The target was a MoaD/ThiS family protein from a Deltaproteobacteria bacterium: MKINVTFRGIAHLYKVMNKKWTIDVEIAGNTVRDVINALISKYGSVVRQSLLDTEGDIDMELRVVYNERTFLEYGDRMDAPLNDGDKLWFMAVG

The starting design was a minibinder of 64 residues: MKVAIVLVSEKGNKYIEKNVKSLEEAKEKAKELAKELYGVENAEVDVQPEFPDNGPYIYVEIDD

Structure prediction before any mutation:
Amino acid sequence: MKINVTFRGIAHLYKVMNKKWTIDVEIAGNTVRDVINALISKYGSVVRQSLLDTEGDIDMELRVVYNERTFLEYGDRMDAPLNDGDKLWFMAVG
Amino acid sequence: MKVAIVLVSEKGNKYIEKNVKSLEEAKEKAKELAKELYGVENAEVDVQPEFPDNGPYIYVEIDD
Repeated sequence: MKINVTFRGIAHLYKVMNKKWTIDVEIAGNTVRDVINALISKYGSVVRQSLLDTEGDIDMELRVVYNERTFLEYGDRMDAPLNDGDKLWFMAVG
Repeated sequence: MKVAIVLVSEKGNKYIEKNVKSLEEAKEKAKELAKELYGVENAEVDVQPEFPDNGPYIYVEIDD
């Protein structure tokens, strides 16, 4: 399936993604974890370092927005289910 | 309106609140701050509109 992903406020990812905020990600699975794993496989450890804490969970300082309307609840984010054509935002907030 | 301007840097983000009349003014302010604080001309700017009661955020890439 294809997921549309946007990163906001994450300089290291902007750099490695050729100064693009938004990309399409092809995954074989159906979760946010599968998107992150595909990104790590494609772009390397900078994705892990930018998005994940030492426990392998999405960094607490990031907000994750599903389909432009829903903040994913802390603790449920990695295993959140996705459908083909869904949108994810990963945003650094102050 | 109140906006949060985020100066996005590999050395760490800087967060600045401004009162502006429009999102266009906010983008201009963000570019001015990038120039004043980092010496960056014509920085790329992304707008996250207000949603869902969070924002608006103006992300300006420092590319440092």

The site on the target comprised helical residues A11, H12, Y14 and K15, strand residues R8, V65, W89 and M91, and loop residues including G9, K19, W21, E68 to F71 and A92 to G94. The binder faced it with four strands and their adjoining loops. Replacements were applied to the best design so far, termed the template. All structures and binding outcomes were computational estimates, and none was measured experimentally.

In trial 1, S9R produced a large predicted loss. Binder S9 lay in a loop and only grazed target A11, yet with arginine there the complex could not be modelled reliably. The long, charged side chain may have been hard to accommodate, although so faint an original contact did little to explain the result.

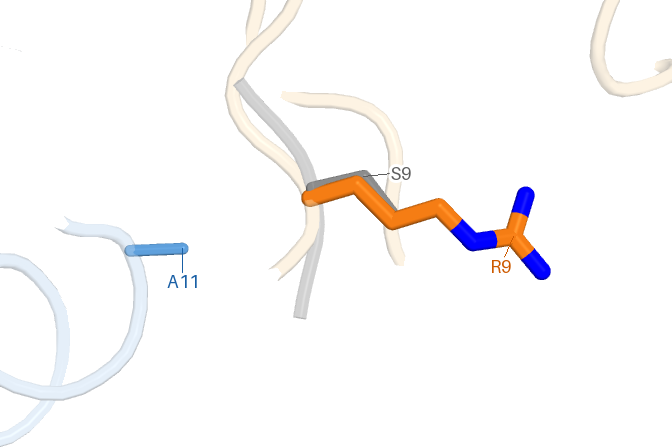
S9R near target A11, with the old side chain gray, the new one orange and target residues blue. These views use one predicted model apiece and draw its polar contacts as dashes; the text goes by what most predictions agree on, which may be fewer bonds.

D63Q, in trial 2, ranked worse than the template. Binder loop residue D63 had formed a salt bridge with target K19. Glutamine hydrogen-bonded to that lysine and also touched target Y14, but these neutral contacts apparently did not make up for the missing charge pair.

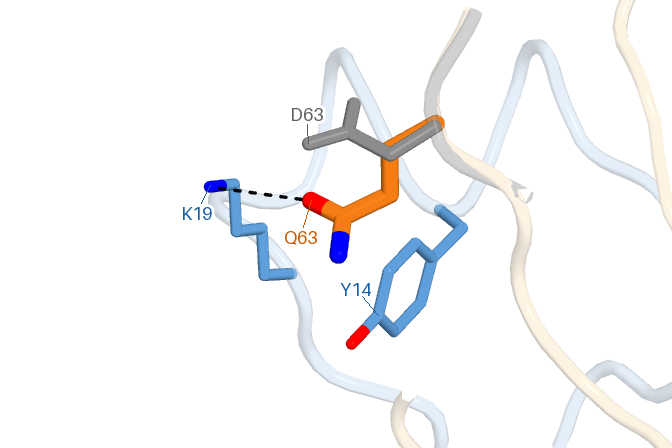
D63Q with target Y14 and K19.

Trial 3 introduced N13I, which was predicted to bind much more weakly. From its loop, binder N13 had hydrogen-bonded to the backbone of target G9. An isoleucine side chain cannot make that bond, which may explain why no dependable binding arrangement emerged.

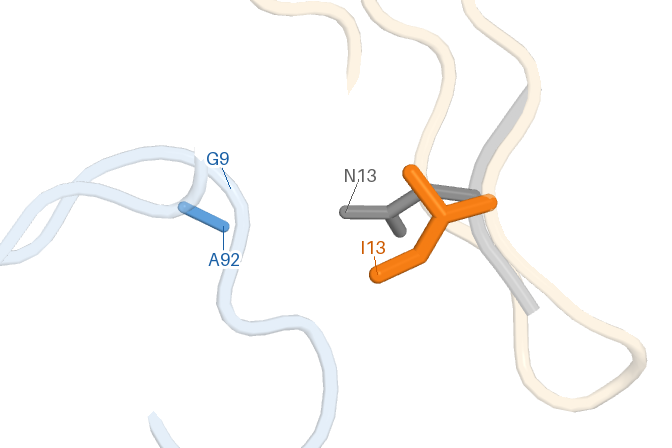
N13I, laid onto the earlier design's pose, with target G9 and A92.

With Q48V, trial 4 gave a predicted gain. In the binder's third strand, Q48 had rested against target R8 and M91; valine retained both and added target W89. A compact hydrophobic residue that favors strands probably suited these largely nonpolar surfaces better than a flexible amide. The variant became the template.

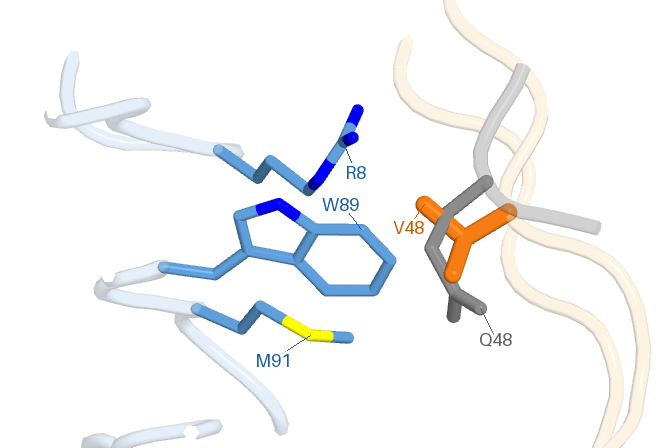
Q48V with target R8, W89 and M91.

The D46I variant of trial 5 ranked far worse. Binder D46, also in the third strand, had paired with the charge of target R8 while lying against target W21. Isoleucine left the docking uncertain, suggesting that a greasy side chain could not substitute for this salt bridge.

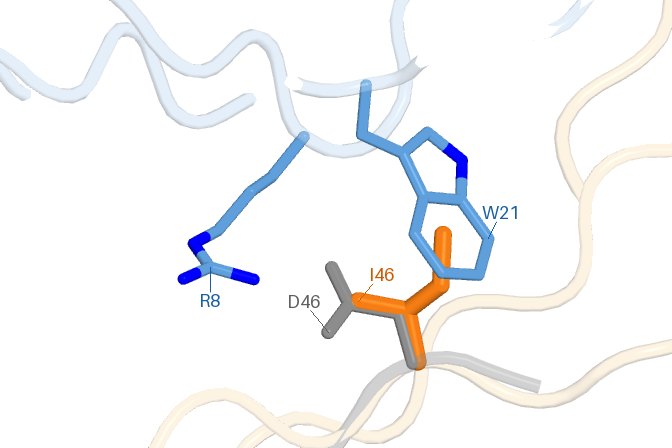
D46I, laid onto the earlier design's pose, with target R8 and W21.

Trial 6 combined E44F+F51G+Y59F and incurred a large predicted loss, with no credible model of the complex. Binder loop residues E44 and F51 had contacted, respectively, target W21 and the patch of target V65, R69, F71 and W89. Binder Y59, in the fourth strand, had hydrogen-bonded to the backbone of target A92. The replacements removed a charge, an aromatic ring and a hydroxyl at once, so their effects could not be separated.

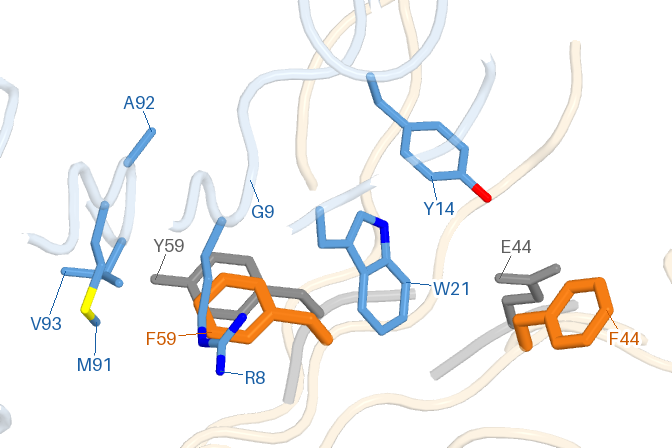
Y59F and E44F with target residues including R8, G9, W21 and A92.

In trial 7, Y15L was predicted to bind more weakly. The ring of binder Y15, in the second strand, had covered target V93 and G94, whereas leucine merely brushed G94. Hydrophobicity alone seemed insufficient without the reach and flat face of tyrosine.

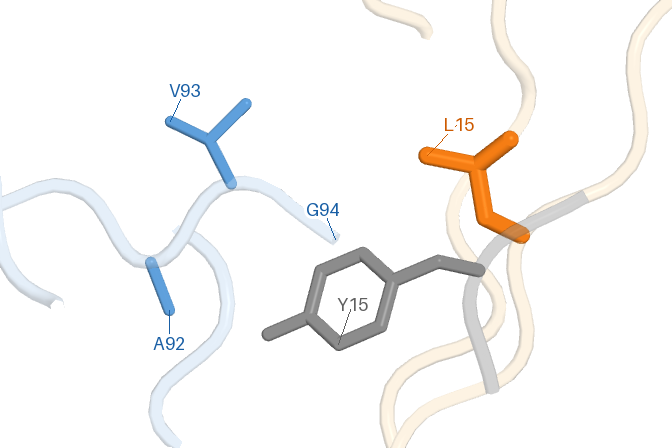
Y15L with target A92, V93 and G94.

V45I+N54Y+E61I left the ranking essentially unchanged in trial 8, and the template was retained. Binder strand position 45 remained marginal to target W21. At binder loop position 54, tyrosine kept contact with target F71 but lost a hydrogen bond to target R63. In the fourth strand, binder I61 still met target Y14 and W21, without glutamate's hydrogen bond to W21. Those bonds may have been dispensable, or opposing effects may have cancelled.

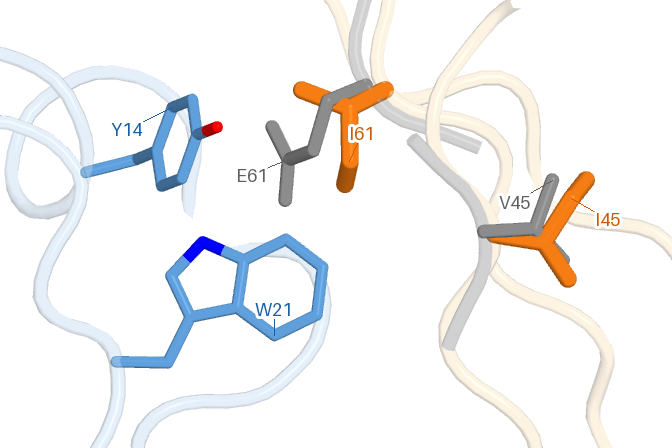
E61I and V45I with target Y14 and W21.

Trial 9 tested Y59L, and the predicted loss was large. Binder Y59 had lain against target R8 and G9 while bonding to the backbone of target A92. Leucine offered neither ring nor hydroxyl, and the binder could no longer be placed with confidence. The tyrosine evidently mattered, though the shares of its ring and hydroxyl remained unresolved.

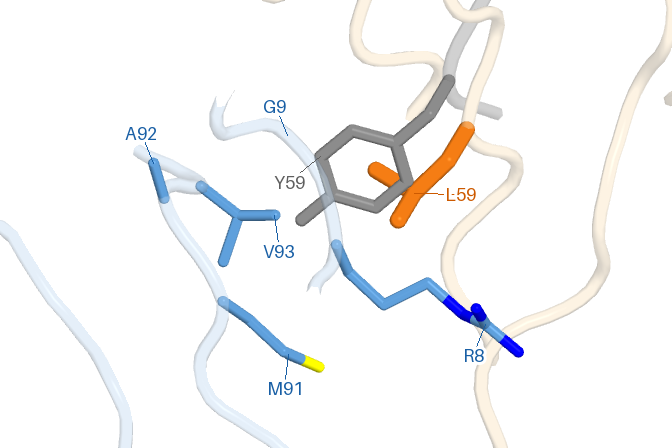
Y59L with target R8, G9, M91, A92 and V93.

E10L, in trial 10, was predicted to bind more tightly. Binder loop residue E10 had touched target A11 and H12 and formed a salt bridge with target K15. Leucine made nonpolar contact with all of them, and binder D63 gained additional contact with target K19. Covering the helix may have been worth more than this charge pair, since water competes for exposed charges. L10 was carried forward.

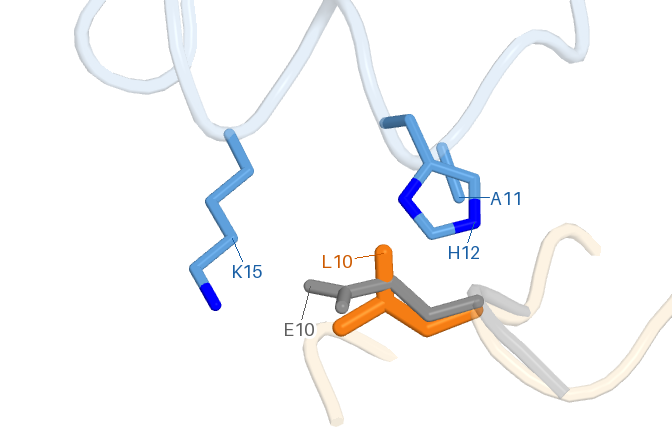
E10L with target A11, H12 and K15.

Y15G ranked far worse in trial 11. Glycine removed the binder side chain that had covered target V93 and G94, and no reliable complex was obtained. Together with the milder loss for leucine, this suggested a need for bulk here, although glycine may also have destabilized the strand.

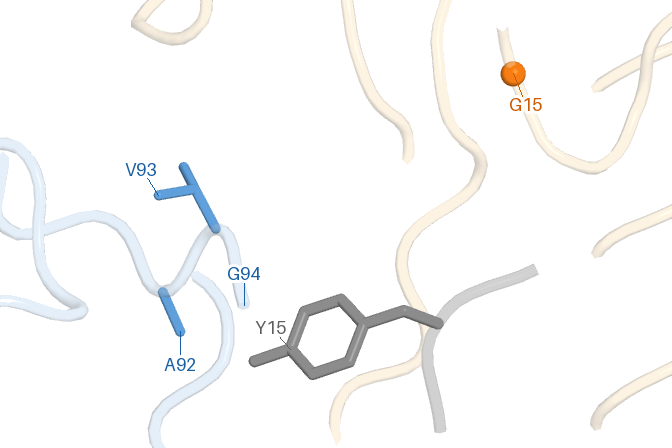
Y15G, laid onto the earlier design's pose, with target A92, V93 and G94.

Trial 12 brought together E44D+P52G+E61Q and ranked better. Binder D44 stayed against target W21 and gained a hydrogen bond to target Y14. Binder P52 had scarcely reached target F71, whereas G52 formed a main-chain hydrogen bond with target R69, perhaps helped by glycine's flexibility and free backbone NH. Binder Q61 remained against target Y14 and W21 but lost the hydrogen bond to W21. Meanwhile, binder F51 exchanged target R69 for E68, T70 and M91, and binder V48 lost target M91. No single replacement could be credited, and all three entered the template.

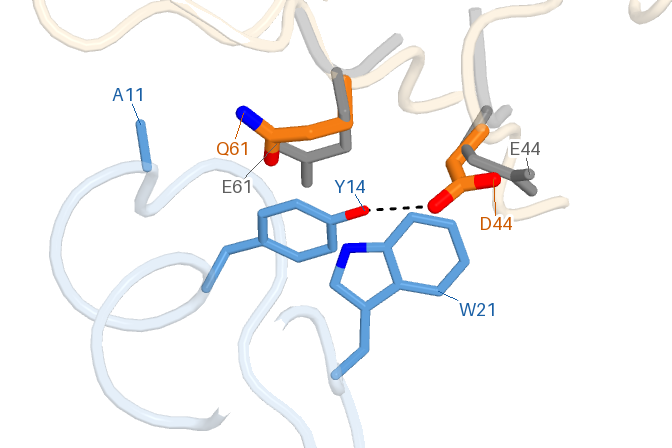
E61Q and E44D with target A11, Y14 and W21.

For A30G+F51I+N54L, trial 13 returned a predicted loss. Binder helix position 30 made no consistent target contact either way. Binder F51 had spanned target V65, E68, T70, F71, W89 and M91, while isoleucine reached only R69, F71 and W89. Binder L54 gained target M91 and V93 but lacked the hydrogen bond that N54 now made to target T70, and the main-chain bond from binder G52 disappeared. New contacts elsewhere apparently did not offset this rearrangement, but the cause could not be assigned to one replacement.

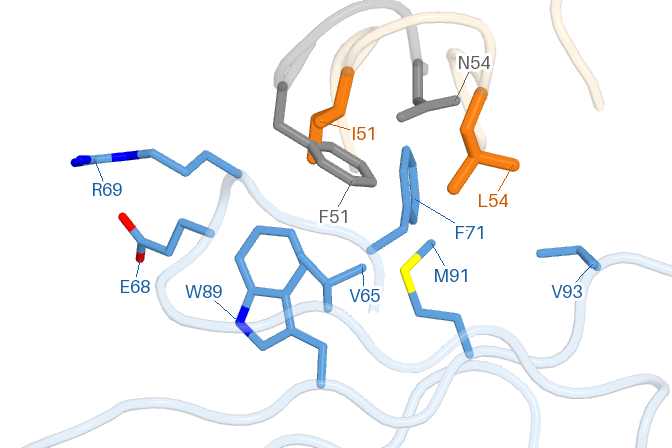
F51I and N54L with target residues including V65, E68, R69, F71 and W89.

N54L alone, in trial 14, ranked far worse and left the binder's placement unresolved. Binder N54 had touched target F71 and hydrogen-bonded to target T70, so it may have steadied its loop. The effect seemed to depend on context: leucine had cost less alongside the other replacements of trial 13, and tyrosine had been tolerated in combination on an earlier template.

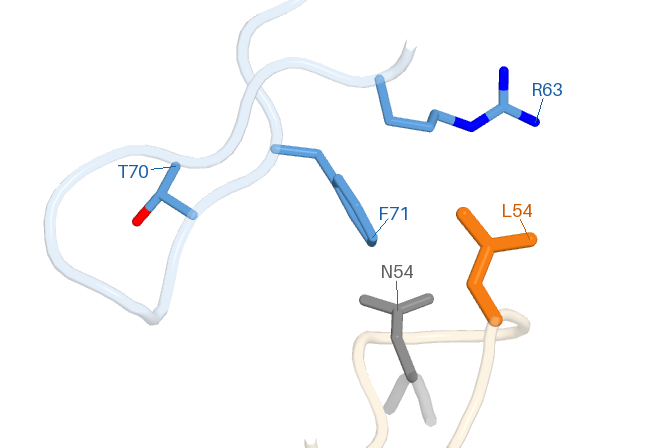
N54L with target R63, T70 and F71.

In trial 15, V48E was predicted to bind much more weakly. Binder position 48 traded target W89 for M91, and glutamate touched target R8 without forming a salt bridge. Although new contacts appeared elsewhere, binder G52 and N54 lost their hydrogen bonds to target R69 and T70. An unpaired charge beside the hydrophobic patch plausibly displaced the neighboring binder loop.

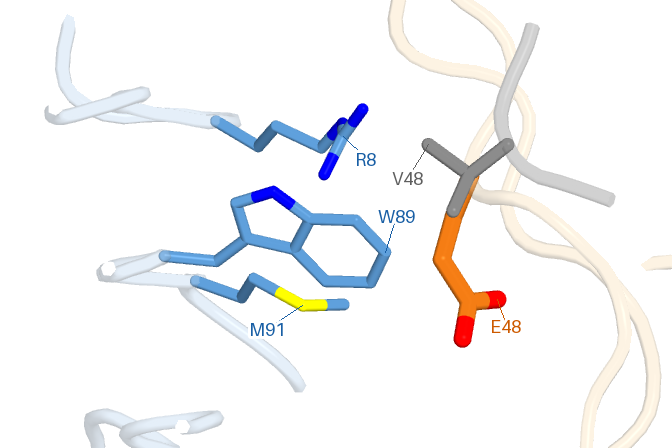
V48E with target R8, W89 and M91.

A predicted loss followed D44I in trial 16. Isoleucine preserved the binder's contact with target W21 but could not hydrogen-bond to target Y14. That polar interaction probably contributed more than the added hydrophobic surface, even though binder L10 regained a contact with target K15 that the template had lost.

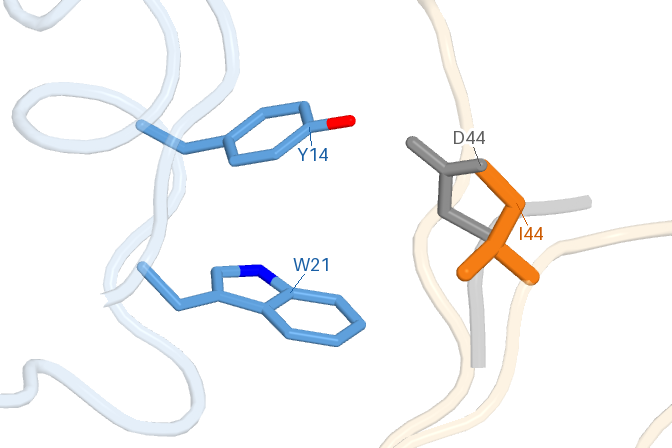
D44I with target Y14 and W21.

Trial 17 introduced V6W, which ranked far worse. Binder V6, in the first strand, had made only glancing contact with target A92. Tryptophan reached target V93 and G94, but binder Y15 lost both, and binder F51 lost target M91. The bulky ring appeared to compete for a surface that tyrosine already occupied.

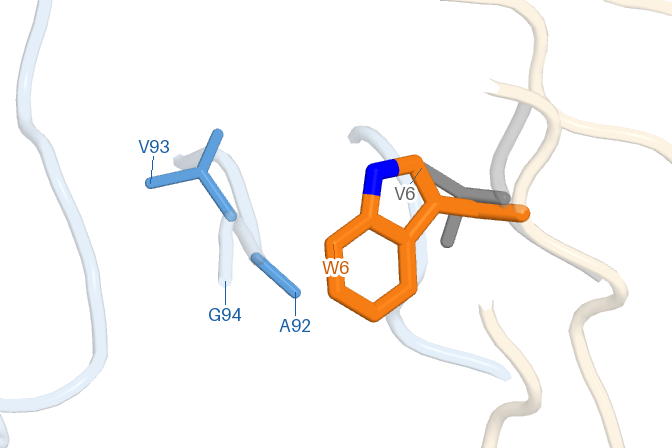
V6W with target A92, V93 and G94.

With F51W, trial 18 gave a large predicted loss. Tryptophan hydrogen-bonded to the backbone of target R69 and touched R69 and F71, but abandoned target V65, E68, T70, W89 and M91. The hydrogen bonds of binder G52 and N54 also vanished. The larger ring probably did not fit where phenylalanine had, and so shifted the loop.

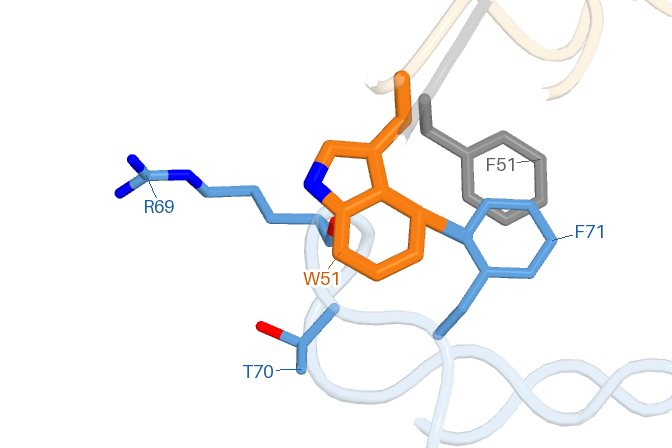
F51W with target R69, T70 and F71, the old binder laid onto the new pose.

The best design overall was that of trial 12, carrying E10L+E44D+Q48V+P52G+E61Q. It ranked far better than the starting design, and its interface was predicted with confidence. Its sequence was: MKVAIVLVSLKGNKYIEKNVKSLEEAKEKAKELAKELYGVENADVDVVPEFGDNGPYIYVQIDD

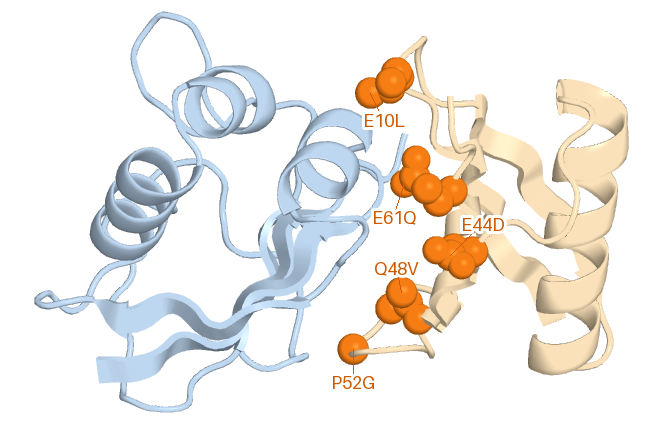
The whole final complex, with the target pale blue, the binder pale orange and side chains differing from the start as orange spheres.

Taken together, the predictions favored aromatic binder residues of particular sizes: Y15 over target V93 and G94, Y59 beside target R8, G9 and A92, and F51 on the patch around target F71, W89 and M91. They favored aliphatic residues at two binder positions, leucine at 10 against the target helix and valine at 48 against target R8 and W89. The preferred polar partners were binder D46 and D63 for target R8 and K19, and binder N13, D44 and, in this loop arrangement, N54 for target G9, Y14 and T70. Binder G52 and Q61 were supported only in combination with D44.

The predictions disfavored replacing those polar partners with aliphatic residues, neutralizing binder D63, or exchanging either tyrosine for a smaller side chain. Also to be avoided in the binder were arginine at 9, glutamate at 48, and tryptophan at 6 or 51, where the new contacts came at the expense of established ones.